# Interface substitutions in a nanobody designed against a Novosphingobium ATPase

The starting design is a 120-residue nanobody (VHH) that sits against an ATPase from Novosphingobium, mainly through CDR3.

Target sequence: MPVIVTHGLKGGAGTTFIAAHIAMALSEAGADVTVLTTTQRDTMPLHFGLQPAMSLPSLFAPAEDAVLAAGIDLRSLTTAPEDNDFVPALRDLGFLETGQDKVMVIDVPASEFAFARRVVPHASANVCVINAAPDTLALMPQVLDEASPENIASTSFVINALDETRRLSRHSSAFIRELVGARLLGRVRLDESVPEAIAMLQPLGKYAPSSAALADVKMIGAALVPALETPGRPWVARGSNPAASSHSSSSPSRAA

Starting design: QVQLQESGGGLVQPGGSLRLSCAASGSISSAYQIGWYRQAPGKQREQVATIIFLGRLIYADSVKGRFTISRDNAKNTVYLQMNSLKPEDTAVYYCNAIEIDRFGEVTLSWGQGTQVTVSS

Folding the sequences together gives this model.
Amino acid sequence: MPVIVTHGLKGGAGTTFIAAHIAMALSEAGADVTVLTTTQRDTMPLHFGLQPAMSLPSLFAPAEDAVLAAGIDLRSLTTAPEDNDFVPALRDLGFLETGQDKVMVIDVPASEFAFARRVVPHASANVCVINAAPDTLALMPQVLDEASPENIASTSFVINALDETRRLSRHSSAFIRELVGARLLGRVRLDESVPEAIAMLQPLGKYAPSSAALADVKMIGAALVPALETPGRPWVARGSNPAASSHSSSSPSRAA
Amino acid sequence: QVQLQESGGGLVQPGGSLRLSCAASGSISSAYQIGWYRQAPGKQREQVATIIFLGRLIYADSVKGRFTISRDNAKNTVYLQMNSLKPEDTAVYYCNAIEIDRFGEVTLSWGQGTQVTVSS
Repeated sequence: MPVIVTHGLKGGAGTTFIAAHIAMALSEAGADVTVLTTTQRDTMPLHFGLQPAMSLPSLFAPAEDAVLAAGIDLRSLTTAPEDNDFVPALRDLGFLETGQDKVMVIDVPASEFAFARRVVPHASANVCVINAAPDTLALMPQVLDEASPENIASTSFVINALDETRRLSRHSSAFIRELVGARLLGRVRLDESVPEAIAMLQPLGKYAPSSAALADVKMIGAALVPALETPGRPWVARGSNPAASSHSSSSPSRAA
Repeated sequence: QVQLQESGGGLVQPGGSLRLSCAASGSISSAYQIGWYRQAPGKQREQVATIIFLGRLIYADSVKGRFTISRDNAKNTVYLQMNSLKPEDTAVYYCNAIEIDRFGEVTLSWGQGTQVTVSS
């Protein structure tokens, strides 16, 4: 069963938004999706148009306690297992078994970097959500340096809320593309519909079906569908051009 | 992230009125949603009255016509006027604010709560 991890280099990049839309895209592709949040202040329900007062059940709570949004099972990690206990627990719950249609999307905030490092080796795909800000760019060499304690191997990247109307943003995205190459899954354009949908208590797809950001996150989610079929291997995007295909022994990748 | 502090709760007879206040430590004019939730013992926290994007007001069906939400941006304060109170309105009342940035990052702020008791 594939596990997809979303995380950020620093707070405020919109990791929860990307995780929610990856989950929706995988569910639309026919997967049985569970979303797991690791934060005390659970904002995941808002991305599905749910009230902020909604409490998510524990990952270990029975199915009758489930909170479903668009057929997606929303869970919270109310107690993190010590060290690597979380991975055996996932296995006991059947999330790591092959031949099941279940997918878990784990939304890990930047403050929980140690947890991300423990889970990523077991993920079918690892997605780092970044913005094109100068402080983010300054951190990226450390993340990509294999000797760095901040390195998370086999990471793919998403640039969120990119304002392509600004020269600095275009230069930053070009630099990121050059730096990470085929690891860049795509970008999500800056779109005021994103905060507006949340504020209206509606899913983005309902509030603004023609949203540029919606189209972009759908393409990113679609690019992760091959990870459902090749569990246990790092996912790497195959080039930057959808028409270019490469056959690789690494995780399946889908060019945007 | 705004800090929120509720006040104005207390004990009141059925049919009585209370006015709750929620003071914010920062500007509430940019909050995408601000409002009132309540939690009775043994129950989940539920929406009571909120001001959402574009100034739209949402009320729980159980309080429509009895409760009125308003805000004073100059004072960074949100009010809940509660009239015709019923024993069923007994709960801890919480103020909530939602701030959302262009990345879709959500910041939720909750107050500590103020007790409202409607004794029969």

Residues are numbered sequentially along each chain, not by an antibody scheme. Binder F103 and E105 reach the target's glycine-rich loop at G12–G14. Binder Y32, I52, F53 and I100 lie along a target helix that includes P195, A199 and M200, while binder I98, V106, L108 and nearby framework residues cover a patch formed by target T43, L46, P52 and A53.

All structures and outcomes here are computational predictions, judged at the interface rather than measured. Each mutant derives from, and is compared with, the working design, meaning the best-ranked sequence so far.

## The helix face and the L46 patch

The F53Q/L108I mutant ranks worse than the starting design. Binder F53 rests on target E196, A199 and M200, whereas glutamine finds no lasting partner, and neighbouring I52 leaves target M200. Binder I108 keeps the leucine's contacts, which suggests that the cost lies at the helix.

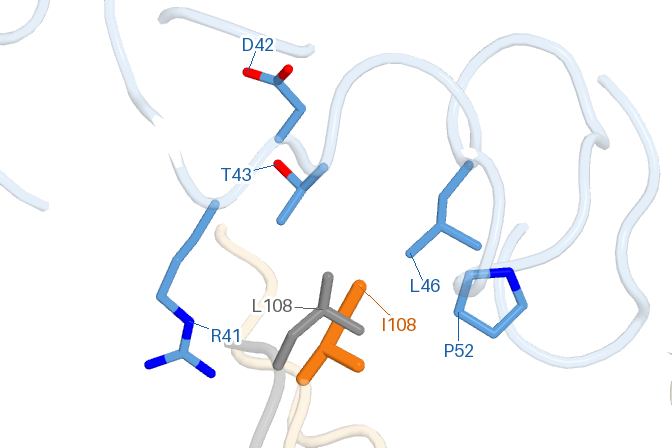
L108I beside target T43, L46 and P52, with the old side chain gray, the new one orange and target residues blue. Dashes in these pictures mark polar contacts in a single prediction; the text counts only contacts that most of the models share.

Combining F53T with G104R underperforms severely in silico, and the binder can no longer be placed reliably. Binder G104 only grazes target F17, H47, V194 and I198. Arginine may fit this largely nonpolar site poorly, but the ring at binder position 53 is removed at the same time.

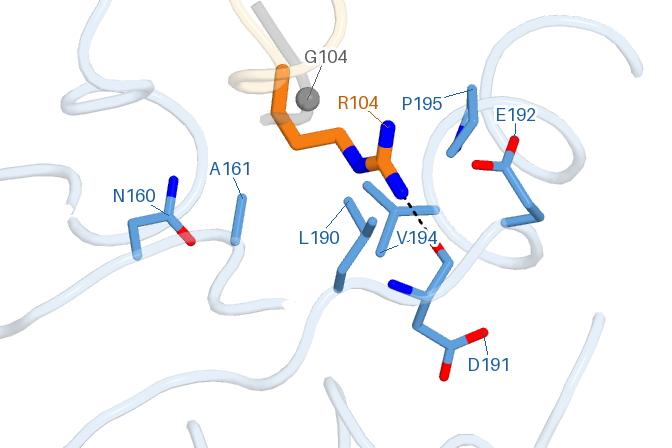
G104R near target N160, A161, L190 and V194.

With I100L and G104Q, the ranking is essentially unchanged, and neither is retained. Binder Q104 reaches target A161 and V194, so a side chain can fit here. Binder L100 keeps target P195 but gives up I198 and A199, and the gains and losses may offset each other.

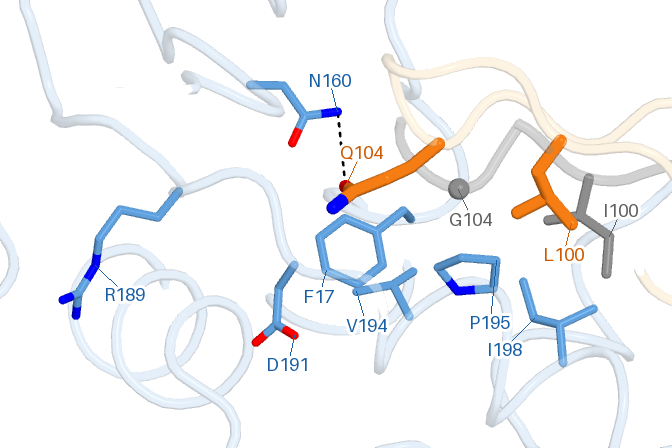
G104Q and I100L with target V194, P195 and I198.

The triple mutant Y32F/E105I/L108Y ranks far worse and yields no dependable binding geometry. It removes a hydroxyl beside the helix, eliminates the carboxylate that hydrogen-bonds to the target G14 backbone, and adds bulk against target T43, L46 and P52. These effects cannot be separated.

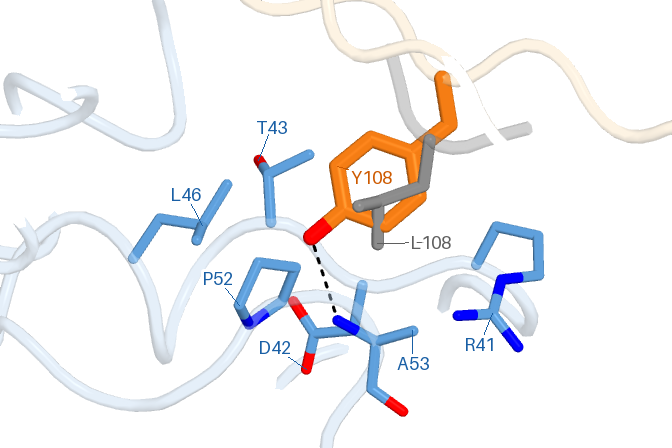
L108Y facing target T43, L46, P52 and A53.

## CDR3 and the glycine-rich loop

A31F together with E105D outperforms the starting design in silico, and this mutant becomes the working design. Binder E105 hydrogen-bonds to the backbone of target G14, while D105, a methylene shorter, bonds to both A13 and G14. Such loops commonly cradle phosphate with their backbone amides, so a well-placed carboxylate plausibly suits this one. Binder F31 makes no persistent contact, although a contribution from it is not excluded.

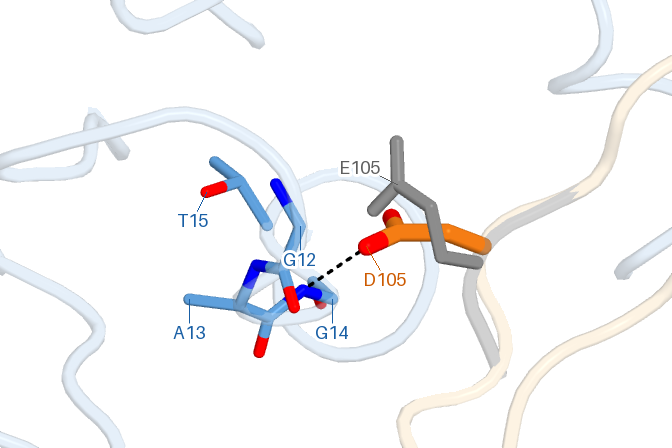
E105D at target G12, A13, G14 and T15.

The I100M/G104E mutant ranks worse than this working design. Binder M100 loses target A199, and binder E104 only brushes target G14 and N160. Binder F103 also leaves target A13 and A161, and D105 loses its bond to target A13, suggesting that a second acid nearby unsettles the CDR3 tip.

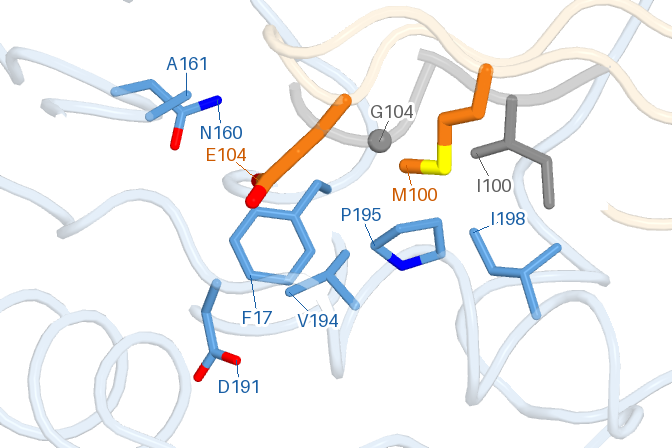
G104E and I100M with target N160, A161, P195 and I198.

Introducing I100F and D105W gives a mutant that ranks far worse. No credible complex is predicted, so new contacts cannot be assigned. Tryptophan lacks the carboxylate that engages the target backbone, and either ring may be too large for its site.

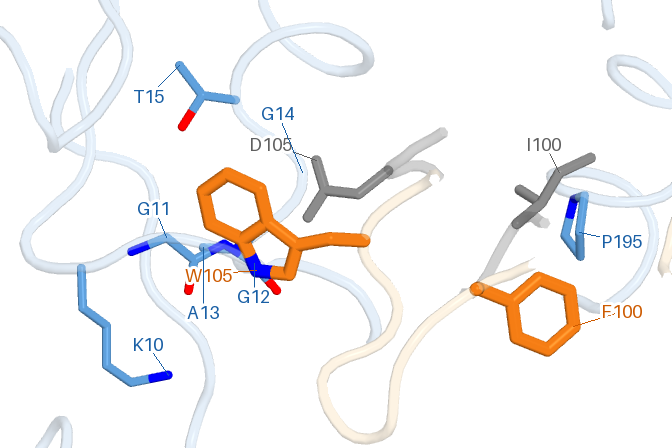
D105W and I100F, laid onto the earlier design's pose, near target G12–G14 and P195.

I100V with F103Y ranks about level with the working design, which stays in place. Binder Y103 reproduces the phenylalanine's contacts with target A13, N131 and A161 and its backbone hydrogen bond to target N160. The smaller V100 releases target A199 but holds P195 and I198, consistent with a conservative exchange.

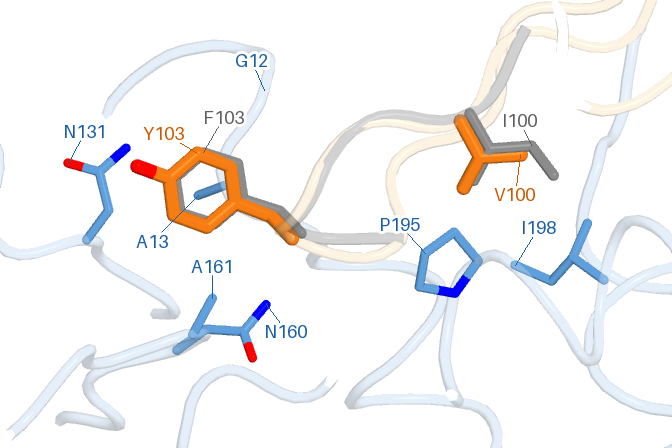
F103Y and I100V with target A13, N131, N160 and P195.

The I58V/D105I/L108E mutant underperforms by a wide margin in silico, with no trustworthy placement on the target. Binder I58 only skims target M200, so the other substitutions are likelier causes. One offers hydrocarbon to backbone amides, and the other brings a charge to the nonpolar target residues L46 and P52.

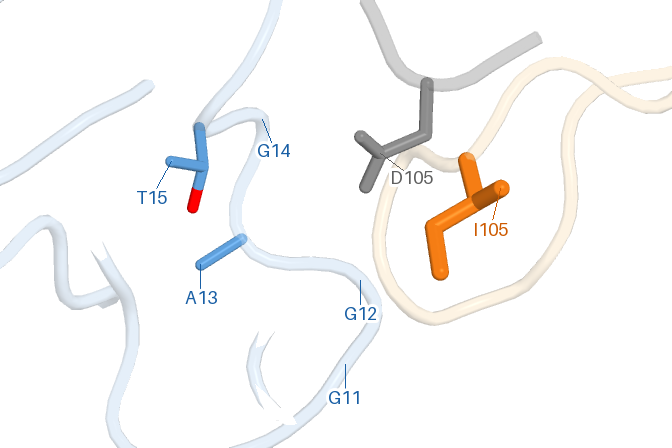
D105I, laid onto the earlier design's pose, beside target G11–T15.

## Aromatic contacts at the helix and loop

Y32R paired with F53W ranks worse. Binder Y32 hydrogen-bonds to target E192 and lies against P195 and A199, but arginine keeps only A199, despite having a charge complementary to E192. Binder W53 reaches the same residues as phenylalanine, so its larger ring brings no evident benefit.

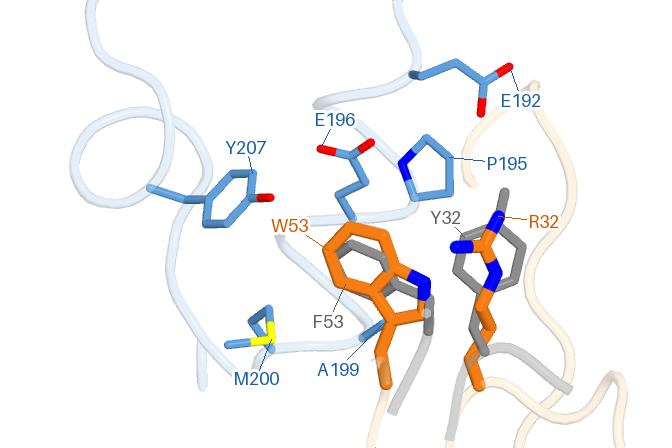
F53W and Y32R along target E192, P195, E196, A199 and M200.

A mutant carrying F103W and D105Y ranks far worse. Binder Y105 still touches target G12 but loses the hydrogen bonds to A13 and G14. Binder W103 trades target A13 and A161 for A133, and other CDR3 contacts fall away, as though the paired rings displace the loop.

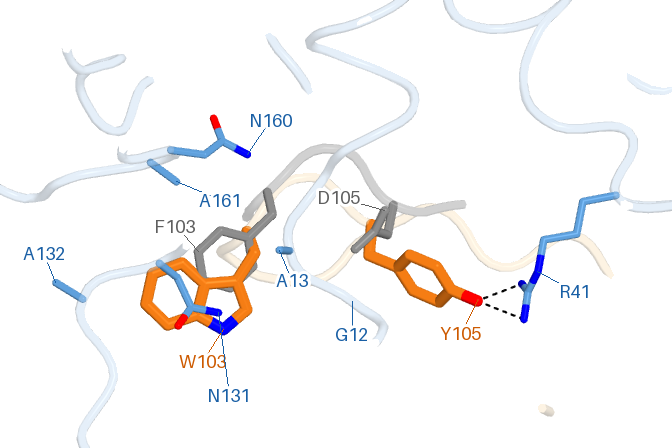
F103W and D105Y near target G12, A13, N131 and N160.

The F53Y/I98F combination underperforms in silico. Binder Y53 retains the phenylalanine's helix contacts, while binder position 98 moves from target P52 to L46. The contacts do not clearly explain the decline.

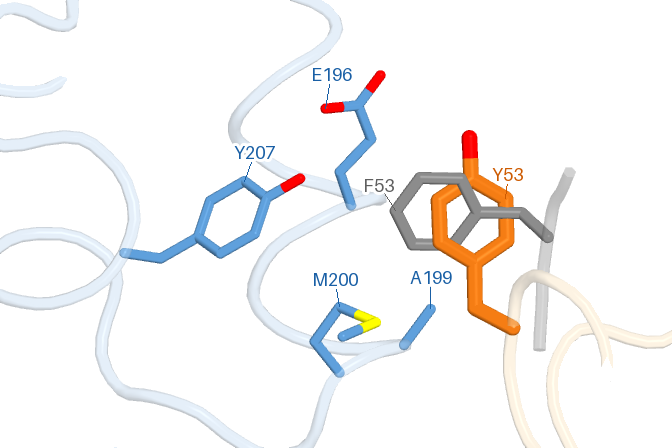
F53Y against target E196, A199 and M200.

Together, L54N, I100V and F103Y rank better, and all three enter the working design. Binder V100 and Y103 make the same contacts as when that pair alone left the ranking unchanged, which points to L54N as the difference. Neither leucine nor asparagine steadily touches the target here, so the effect may be indirect, perhaps through binder Y32, which now also meets target E196.

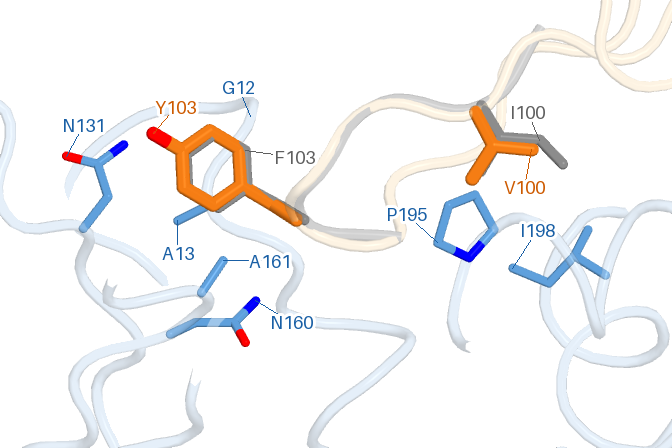
F103Y and I100V among target N131, A161, P195 and I198.

The F53N/R56I/Y103W mutant ranks much the same and is not carried forward. Binder N53 nearly leaves the helix, but I56 settles on target M200, and binder F31 takes over from Y32 along the helix, possibly compensating. With D105 present, binder W103 keeps the tyrosine's contacts and adds target G12, suggesting that the earlier F103W/D105Y result owes more to D105Y.

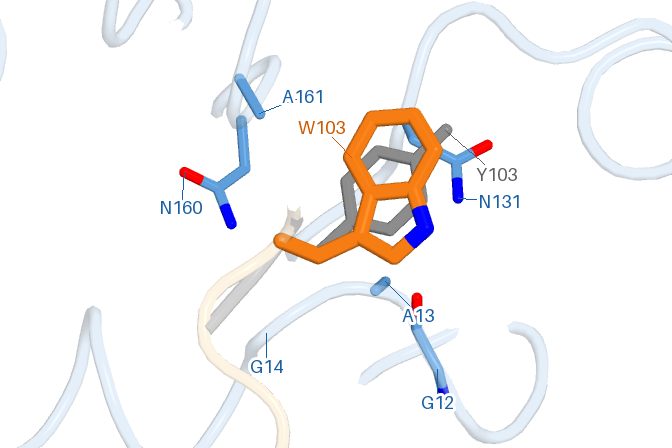
Y103W with target G12, A13, N131, N160 and A161.

## CDR1, CDR2 and the loop backbone

Y32V with D105S underperforms the working design in silico. Valine keeps target A199 but loses the tyrosine's hydrogen bond to E192 and its contact with P195 and E196. Serine bonds to target G14 but not A13, so both smaller residues appear to engage less fully.

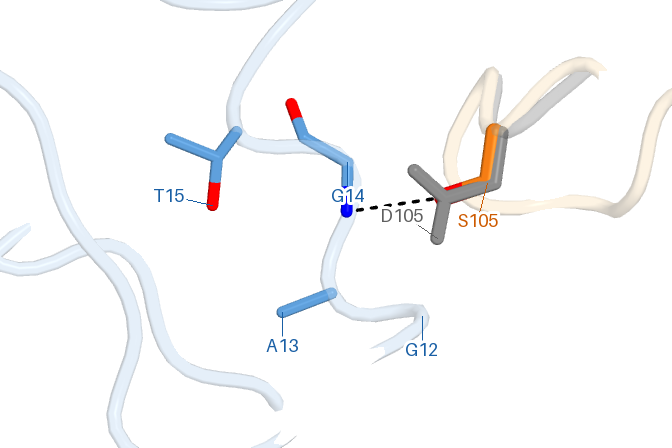
D105S beside target G12, A13, G14 and T15.

The I52F/R56E mutant ranks better and becomes the working design. Binder F52 spans target A199 and M200, where isoleucine reaches only M200, and a broad ring plausibly suits this nonpolar surface. Binder E56, like the arginine, makes only glancing contact with target M200. Binder F31 also moves onto target E192, P195 and E196 as Y32 withdraws, and neither substitution can be credited alone.

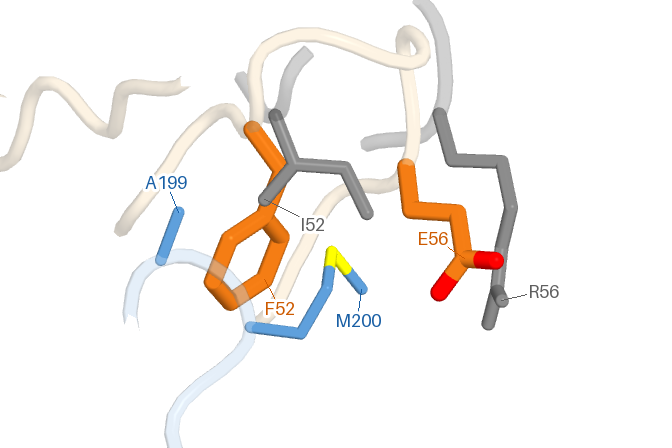
I52F and R56E next to target A199 and M200.

With F53L and D105R, the design ranks worse, and both are discarded. Binder L53 does not sustain the ring's helix contacts. Binder R105 scarcely reaches target G12 and forms no bonds to the loop, as expected when a hydrogen-bond donor replaces an acceptor facing backbone amides.

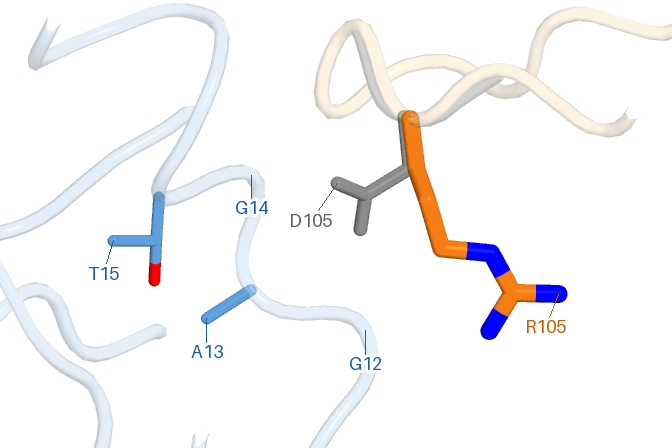
D105R at target G12, A13, G14 and T15.

## The assembled interface

The best design overall carries A31F, I52F, L54N, R56E, I100V, F103Y and E105D. It far outperforms the starting design in silico, and its interface is predicted with confidence.

Final design: QVQLQESGGGLVQPGGSLRLSCAASGSISSFYQIGWYRQAPGKQREQVATIFFNGELIYADSVKGRFTISRDNAKNTVYLQMNSLKPEDTAVYYCNAIEVDRYGDVTLSWGQGTQVTVSS

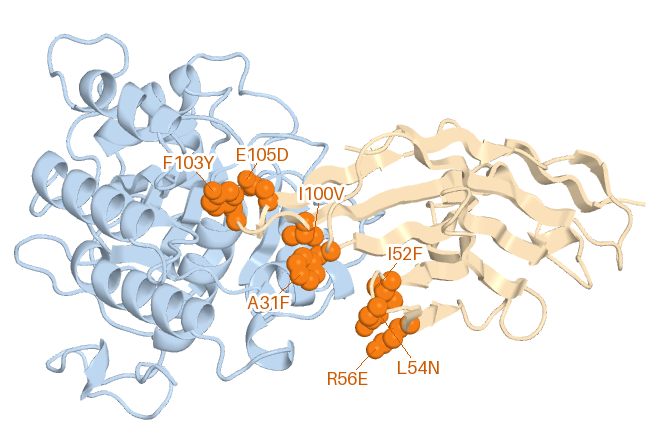
The final complex, with the target pale blue, the binder pale orange and side chains that differ from the start as orange spheres.

The predictions favor a short acid at binder position 105, facing the backbone of target A13 and G14. Every mutant without an acid there ranks worse, and far worse with isoleucine or an aromatic, although each also carries other substitutions. At binder position 103, phenylalanine, tyrosine and, alongside D105, tryptophan all fit against target N131 and A161.

On the target helix, the predictions favor phenylalanines at binder positions 52 and 53 over target A199 and M200, an aromatic at 31 or 32 near target P195, and valine or isoleucine at 100. Asparagine is preferred to leucine at binder position 54. Aliphatic residues at binder positions 98, 106 and 108 cover the patch around target L46.

The changes to avoid, as far as combined substitutions can show, are removing the acid at binder position 105, placing a charge at 104, and putting a charge or a ring at 108. Replacing binder F53 is also generally disfavored, and appears tolerated only where other helix contacts compensate.